Client: A glutamate on a helix, met by an antibody's arginine and tyrosine, marks this site on a bacterial (2Fe-2S) ferredoxin domain-containing protein.

The target sequence is: MDKTKLQENAAKLGIGKYSRHVLLCTGLTCCTEKEGLEAWEELKKQIKEQGLTSGDNACYRTKVGCLRLCESGPIATVYPEGIWYASMTKENIGALVESHLVNGKPLEDLVITKNPLPRDQASSKES

The starting antibody Fv is: VH: QVQLVQSGAEVKKPGSSVKVSCKASGGSFSIYSYHWVRQAPGQGLEWIGRIFPLYDDTNYNQKFKGRATITADKSTSTAYMELSSLRSEDTAVYYCARVDYSRGFLLGYWGQGTLVTVSS VL: QIQLTQSPSSLSASVGDRVTITCSASSSVAYIYWYQQKPGKAPKAWIYYAGSLQSGVPSRFSGSGSGTDYTLTISSLQPEDFATYYCQQNLRGLWTFGGGTKVEIK

The two are predicted to dock like this:
């Protein structure tokens, strides 16, 4: 393992510099592969379009195989707010990007549940 | 299918205000952005601002900050744009448009336009 | 705020001509959108993500470009293509349109 090279590559990807992380399930149990990959491609394009690939408000994004909720996908999570979304189809990605990623306000119509991290800090502020 | 129907033409005097409505049908209202774009006679398109109705989140072209107010009424699926302190230069056709998020931030649906004439 | 400069502001062309319209941004943007407008009508969505054609747009239209320089090309102009074309960008939620390019019959 060349740790220094990995650290250099991670820095180039902005790992350590982003403010939010979107995980989008494209796996076969929450949605069809086609539905998942179309939503994923749209998410990448719109994050880039809104200037969210770098800078203080950067949003990192990861395609995942399973988030264990096997219904009404694509399922997405956005951290650190810990917002879990159903129905993150290609058509709904723009609402997620504009409302949550650009404006900081979760798309409540499609929220399943919330589990913010770190829990101590986020829990006290919601009350 | 999404349709946007705007209020009728208006004739206004300088210094007054106008409020144009845009009623949406054929889809969800609160989770799509609605934009206002104007076009003076013989001129190009000029973005005024937009609203995301779920939270009433607005963003304005700096040129219109302080004069334009964009609002939404979720119960009637209607967006509004109010422009105050009208001048003759504000004579234009005012369009509302809704984003089509499946194609990025494309303005995929347009209202028919509302002519606002400002004359003394 | 990003300014979009379209060139030319107008042009005259004949049916069958190849037409190229440019849109230059004052700083880099990821994508440009294009709209077609005929007199007395609302604009129509035409090209999204710089190069993807909206439904119903003929294949003689193409869009290309990246960064600051974008083009819309009509490979063989048809009578229904005489219109004004606008480019648009929306980086960081601040929307701007180009000044328009009017394509007229010669």
């Amino acid at each position: 393992m060349d740790k220094t090279k990995l650290q250099e590559n991670a820095a180039k990807l902005g790992i350590g510099k982003y403010s939010r992380h979107v995980l989008l399930c494209t796996g076969l149990t929450c949605c069809t592969e086609k539905e998942g990959l179309e939503a994923w491609e749209e998410l990448k394009k719109q994050i880039k379009e809104q200037g969210l690939t770098s800078g203080d408000n950067a949003c990192y994004r990861t395609k995942v195989g399973c988030l264990r909720l096997c219904e009404s996908g694509p399922i997405a999570t956005v951290y650190p707010e810990g917002i879990w979304y159903a129905s993150m189809t290609k058509e709904n990605i723009g609402a997620l990007v504009e409302s949550h990623l650009v404006n900081g306000k979760p798309l409540e119509d499609l929220v399943i549940t919330k589990n913010p991290l770190p829990r101590d800090q986020a829990s006290s502020k919601e009350s | 299918q999404v349709q946007l129907v705007q209020s009728g033409a208006e004739v206004k005097k300088p210094g007054s205000s106008v409020k144009v409505s845009c009623k949406a049908s054929g889809g969800s209202f609160s989770i799509y952005s609605y934009h206002w774009v104007r076009q003076a006679p013989g001129q190009g398109l000029e973005w005024i601002g937009r609203i995301f109705p779920l939270y009433d989140d607005t963003n304005y072209n700096q040129k219109f900050k302080g004069r334009a107010t964009i609002t939404a009424d979720k119960s009637t699926s209607t967006a509004y744009m109010e422009l105050s302190s009208l001048r003759s230069e504000d004579t234009a056709v005012y369009y509302c448009a809704r984003v089509d998020y499946s194609r990025g931030f494309l303005l995929g649906y347009w209202g028919q336009g509302t002519l606002v004439t400002v004359s003394s | 705020q990003i300014q979009l400069t379209q060139s030319p502001s107008s042009l005259s062309a004949s049916v069958g001509d190849r037409v190229t319209i440019t849109c230059s941004a004052s700083s880099s943007v990821a994508y440009i959108y294009w709209y077609q407008q005929k007199p007395g009508k609302a604009p129509k969505a035409w090209i999204y993500y710089a190069g993807s054609l909206q439904s119903g747009v003929p294949s003689r239209f193409s869009g290309s470009g990246s960064g600051t320089d974008y083009t819309l090309t009509i490979s063989s102009l048809q009578p229904e293509d005489f219109a004004t074309y606008y480019c648009q960008q929306n980086l960081r939620g601040l929307w701007t349109f180009g000044g328009g390019t009017k394509v007229e019959i010669k």

Consultant: That is target Glu98, which forms a salt bridge with heavy-chain Arg50 and hydrogen bonds with heavy-chain Ser33 and Tyr101. The light chain covers the target helix bearing Glu42 and Glu49. Numbering is sequential along each chain. Every structure and shift in binding here is a computational prediction rather than a measurement.

Client: What does heavy-chain Leu54→Lys/Tyr101→Leu/Ser102→Asp do?

Consultant: It is expected to reduce affinity greatly, so the parent sequence stays. Heavy-chain Tyr101 originally rests on target Gly94 and Ala95, Ser102 meets target Lys90 and Glu91, and Leu54 grazes the target loop around Glu108. The candidate has no reliable pose, and no single change can be blamed.

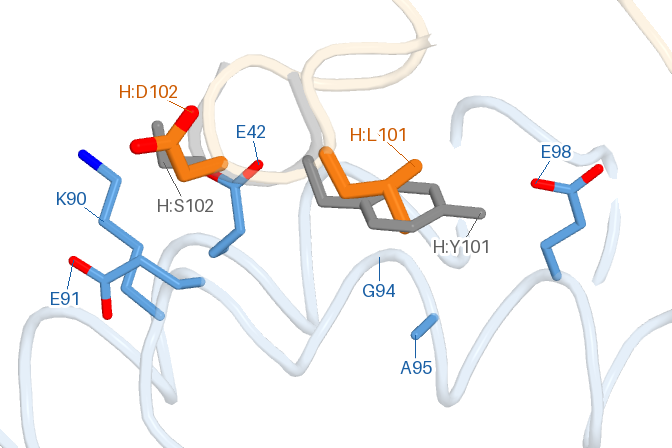
Heavy-chain Tyr101→Leu/Ser102→Asp, old side chains gray and new ones orange, with target residues including Glu91, Ala95 and Glu98 in blue. Only one of the repeated predictions is pictured each time, with dashes for its possible hydrogen bonds; the text follows the consensus of the predictions, so the two can differ.

Client: And light-chain Ala50→Thr?

Consultant: Predicted affinity is essentially unchanged, and alanine stays. Neither side chain touches the target steadily, though light-chain Arg92 gains a hydrogen bond to the backbone of target Gly51.

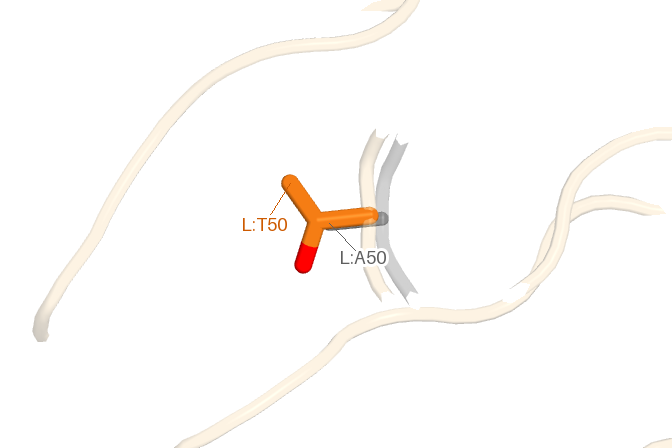
Light-chain Ala50→Thr, with no target residue near enough to draw.

Client: What about heavy-chain Arg103→His/Phe105→Tyr with light-chain Tyr49→Trp?

Consultant: This is predicted to destabilize the complex severely and is dropped. In the parent sequence, heavy-chain Arg103 skims target Glu42, heavy-chain Phe105 lies against target Gln46, Gln50 and Glu98, and light-chain Tyr49 hydrogen-bonds to target Glu42. Tryptophan lacks that tyrosine's hydroxyl, but without a dependable pose the cause stays open.

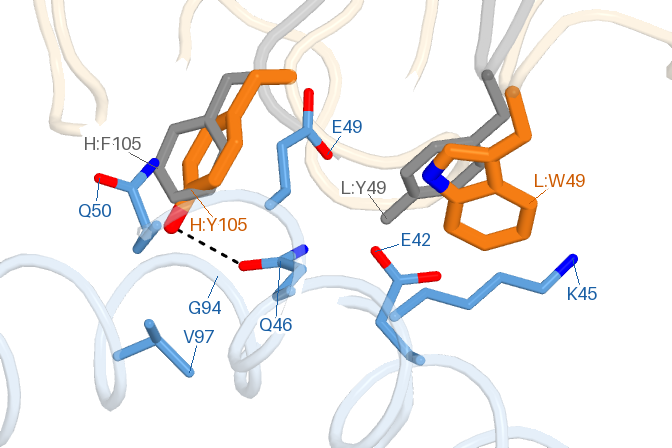
Heavy-chain Phe105→Tyr and light-chain Tyr49→Trp near target Glu42, Lys45, Gln46 and Gln50.

Client: How does heavy-chain Tyr55→Asp fare?

Consultant: It is expected to enhance affinity and joins the parent sequence. This CDR-H2 residue still touches target Lys105 but gives up its packing and backbone hydrogen bond with target Pro106. Heavy-chain Phe52, Leu54 and Asp57 gain contacts with target Leu107, Asp109 and Asn103, respectively. A smaller side chain may let the loop settle closer.

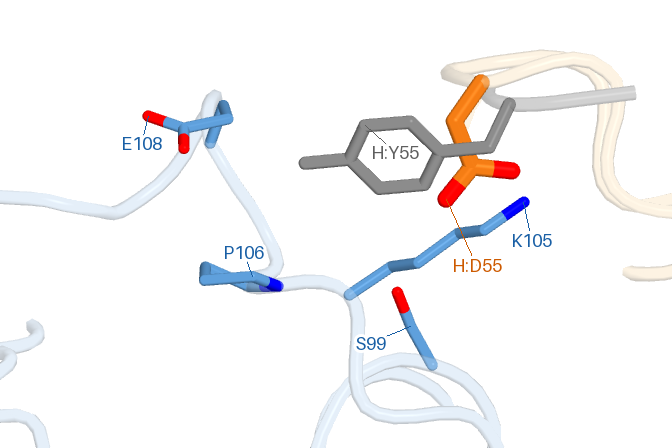
Heavy-chain Tyr55→Asp beside target Lys105 and Pro106.

Client: And heavy-chain Phe105→Met?

Consultant: That is predicted to destabilize the complex, so the candidate is set aside. This CDR-H3 position trades packing against target Gln46, Gln50, Val97 and Glu98 for contact with target Glu49. A backbone hydrogen bond to target Gln46 also shifts from heavy-chain Tyr101 to Gly104. Losing the ring's broad coverage may be costly in this setting.

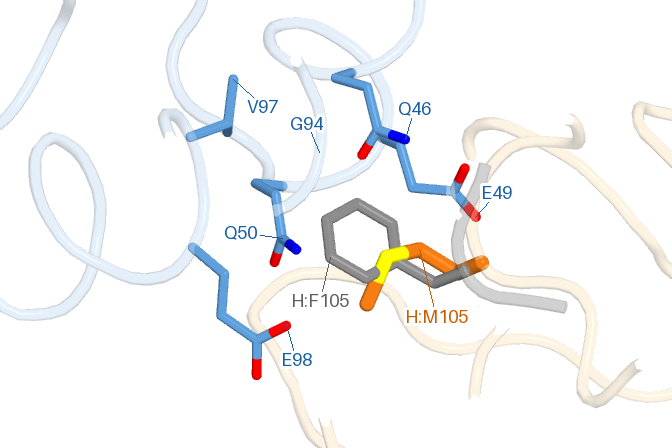
Heavy-chain Phe105→Met among target Gln46, Glu49, Gln50, Val97 and Glu98.

Client: What of heavy-chain Tyr101→Met?

Consultant: Tyrosine stays, as the change is expected to reduce affinity sharply. No trustworthy pose emerges. Methionine probably cannot replace both the flat ring over target Gly94 and Ala95 and the hydroxyl bonded to target Glu98.

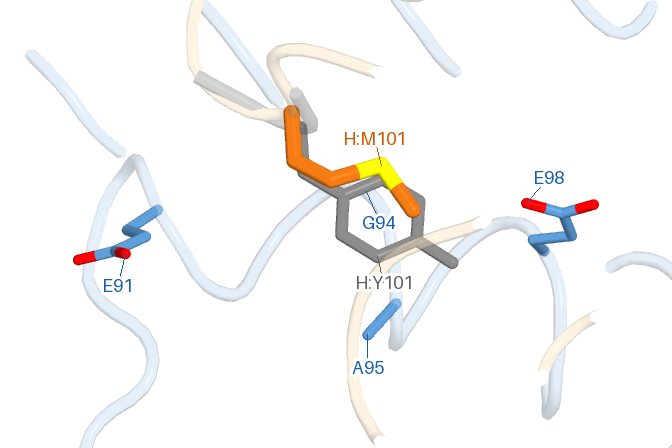
Heavy-chain Tyr101→Met near target Gly94, Ala95 and Glu98.

Client: What about heavy-chain Ser102→Gly/Phe105→Met with light-chain Asn90→Gln?

Consultant: Together they are predicted to stabilize the complex, and all are carried forward. Glycine only brushes target Lys90 and Glu91, where serine packed. Methionine again meets target Glu49, and glutamine keeps asparagine's hydrogen bonds to target Glu49 and Gln50. Heavy-chain Ser30 gains a hydrogen bond to target Asp109, while some CDR-H2 packing disappears. Since methionine alone is unfavorable, glycine's flexibility or glutamine's reach may compensate, but their contributions cannot be separated.

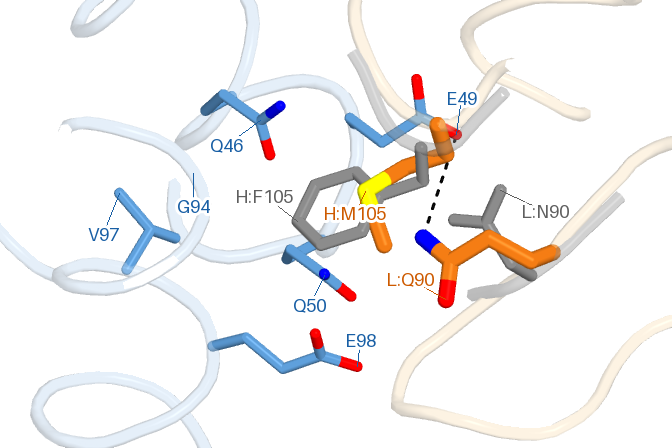
Heavy-chain Phe105→Met and light-chain Asn90→Gln near target Gln46, Glu49 and Gln50.

Client: And light-chain Ile32→Val?

Consultant: The complex is predicted to be about as stable as before, and isoleucine remains. Neither residue makes lasting contact with the target, which may explain why a lost methyl group matters little.

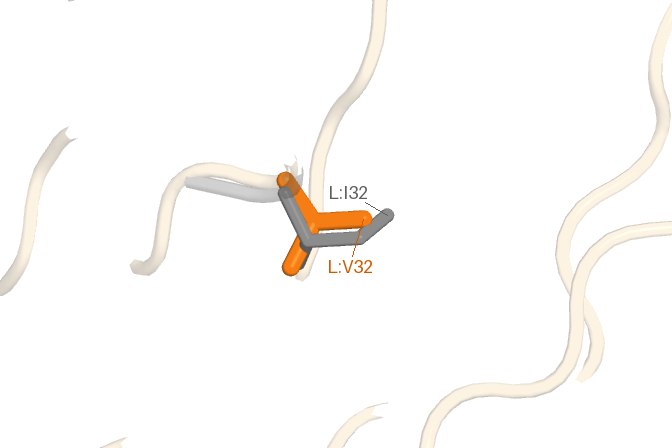
Light-chain Ile32→Val, with no target residue within drawing range.

Client: How does light-chain Tyr31→Lys fare?

Consultant: It is expected to reduce affinity greatly and is not kept. The CDR-L1 tyrosine lies across target Lys45, Lys48 and Glu49. The candidate cannot be placed reliably, but lysine plausibly sacrifices ring packing while bringing positive charge near the target's lysines.

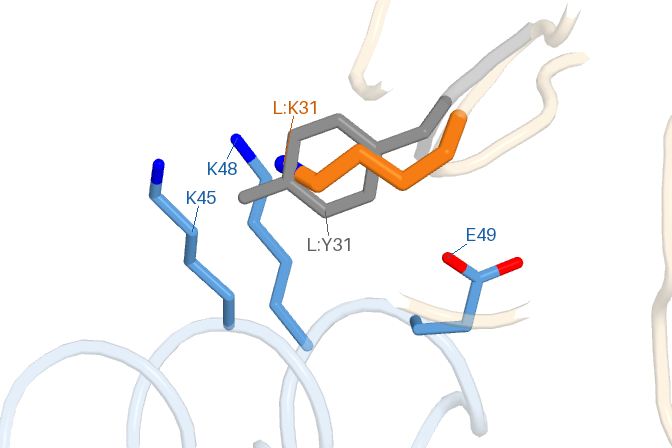
Light-chain Tyr31→Lys laid onto the earlier design's pose, with target Lys45, Lys48 and Glu49.

Client: What does light-chain Arg92→Tyr do?

Consultant: Arginine is retained, because this is predicted to destabilize the complex strongly. The CDR-L3 arginine hydrogen-bonds to the backbone of target Gln50 and Gly51 and touches target Val102; tyrosine merely rests against target Gly51. Arginine's hydrogen-bond donors probably suit the exposed carbonyls where this helix ends.

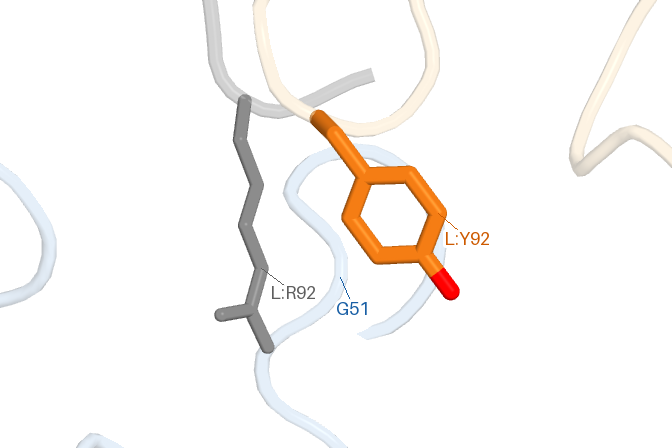
Light-chain Arg92→Tyr beside target Gly51, with the old binder laid onto the new pose.

Client: And heavy-chain Tyr101→Phe/Met105→Lys with light-chain Tyr49→Trp?

Consultant: The combination is expected to reduce affinity severely and is discarded. It removes the tyrosine hydroxyls bonded to target Glu98 and Glu42, along with the methionine against target Glu49. With no credible pose, any of these could be responsible.

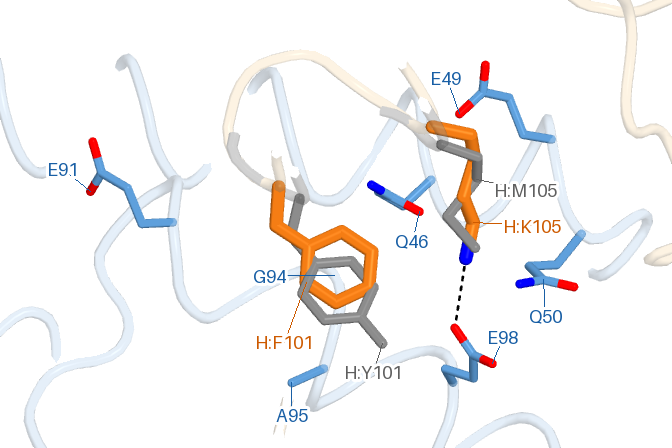
Heavy-chain Tyr101→Phe/Met105→Lys near target Glu49, Gly94, Ala95 and Glu98.

Client: What about light-chain Ala30→Leu?

Consultant: It is predicted to destabilize the complex greatly, leaving the parent sequence as it is. Alanine sits against target Lys48 and Glu49. Leucine may be too bulky there, though no reliable pose shows this.

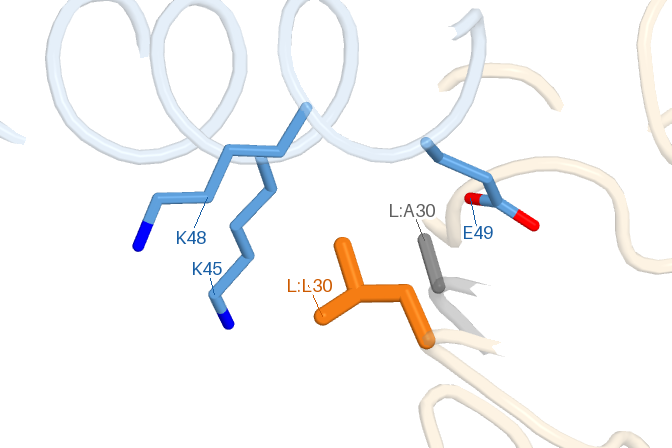
Light-chain Ala30→Leu beside target Lys45, Lys48 and Glu49.

Client: And light-chain Ala30→Asn?

Consultant: This too is expected to reduce affinity sharply, so alanine stays. Asparagine keeps the packing and adds a hydrogen bond to the backbone of target Lys48. However, light-chain Leu91 loses target Gln50, and heavy-chain Ile31 and Phe52 lose target Asp109 and Leu107. Extra bulk here may nudge the whole antibody out of position.

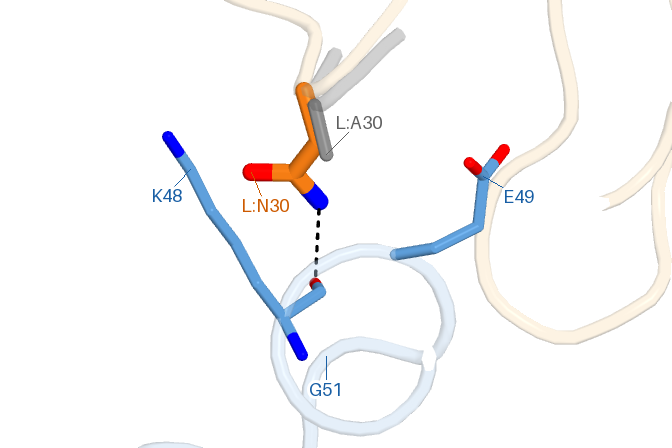
Light-chain Ala30→Asn beside target Lys48, Glu49 and Gly51.

Client: How does heavy-chain Asp55→Ser fare?

Consultant: It is predicted to stabilize the complex and is adopted. Serine hardly reaches target Lys105, where aspartate packed. Heavy-chain Leu54 and Asp57 regain packing with target Asp109 and Asn103, although hydrogen bonds to those target residues are lost. The trend from tyrosine through aspartate to serine suggests that small size matters more here than direct contact.

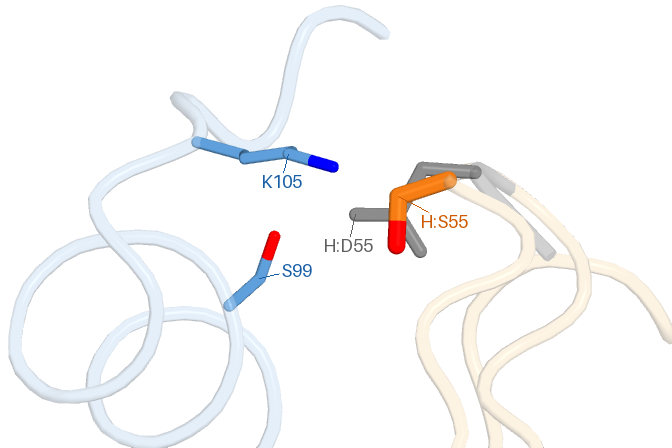
Heavy-chain Asp55→Ser near target Ser99 and Lys105.

Client: Which design comes out best overall?

Consultant: The one carrying heavy-chain Tyr55→Ser/Ser102→Gly/Phe105→Met and light-chain Asn90→Gln, which together are expected to enhance affinity greatly over the start.

Its sequence is: VH: QVQLVQSGAEVKKPGSSVKVSCKASGGSFSIYSYHWVRQAPGQGLEWIGRIFPLSDDTNYNQKFKGRATITADKSTSTAYMELSSLRSEDTAVYYCARVDYGRGMLLGYWGQGTLVTVSS VL: QIQLTQSPSSLSASVGDRVTITCSASSSVAYIYWYQQKPGKAPKAWIYYAGSLQSGVPSRFSGSGSGTDYTLTISSLQPEDFATYYCQQQLRGLWTFGGGTKVEIK

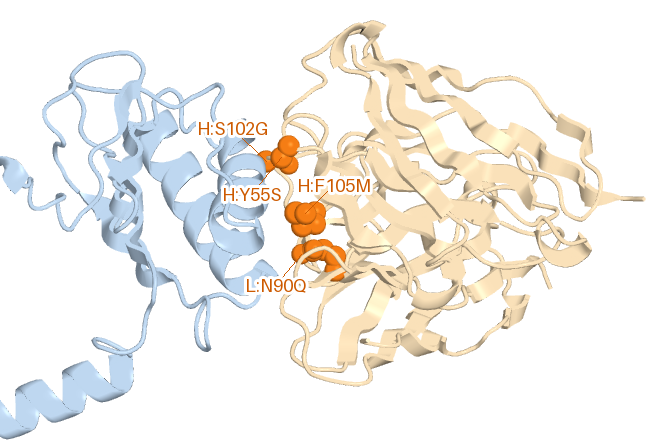
The whole final complex, target pale blue and binder pale orange, with side chains that differ from the start as orange spheres.

Client: So what does this target want from a binder?

Consultant: The predictions favor aromatic rings against its helices and hydrogen-bond donors for its glutamates. Single changes most clearly support heavy-chain Tyr101 at target Gly94, Ala95 and Glu98, light-chain Tyr31 across target Lys45 and Lys48, and light-chain Arg92 at the backbone of target Gln50 and Gly51. Heavy-chain Arg50 and light-chain Tyr33 and Tyr49 engage target Glu98, Glu49 and Glu42, respectively, though none is tested alone.

They also favor small residues at light-chain 30 and heavy-chain 55, and heavy-chain Met105 only alongside its companion changes. They weigh against losing those anchoring tyrosines or light-chain Arg92, and against enlarging light-chain Ala30, even to gain a hydrogen bond.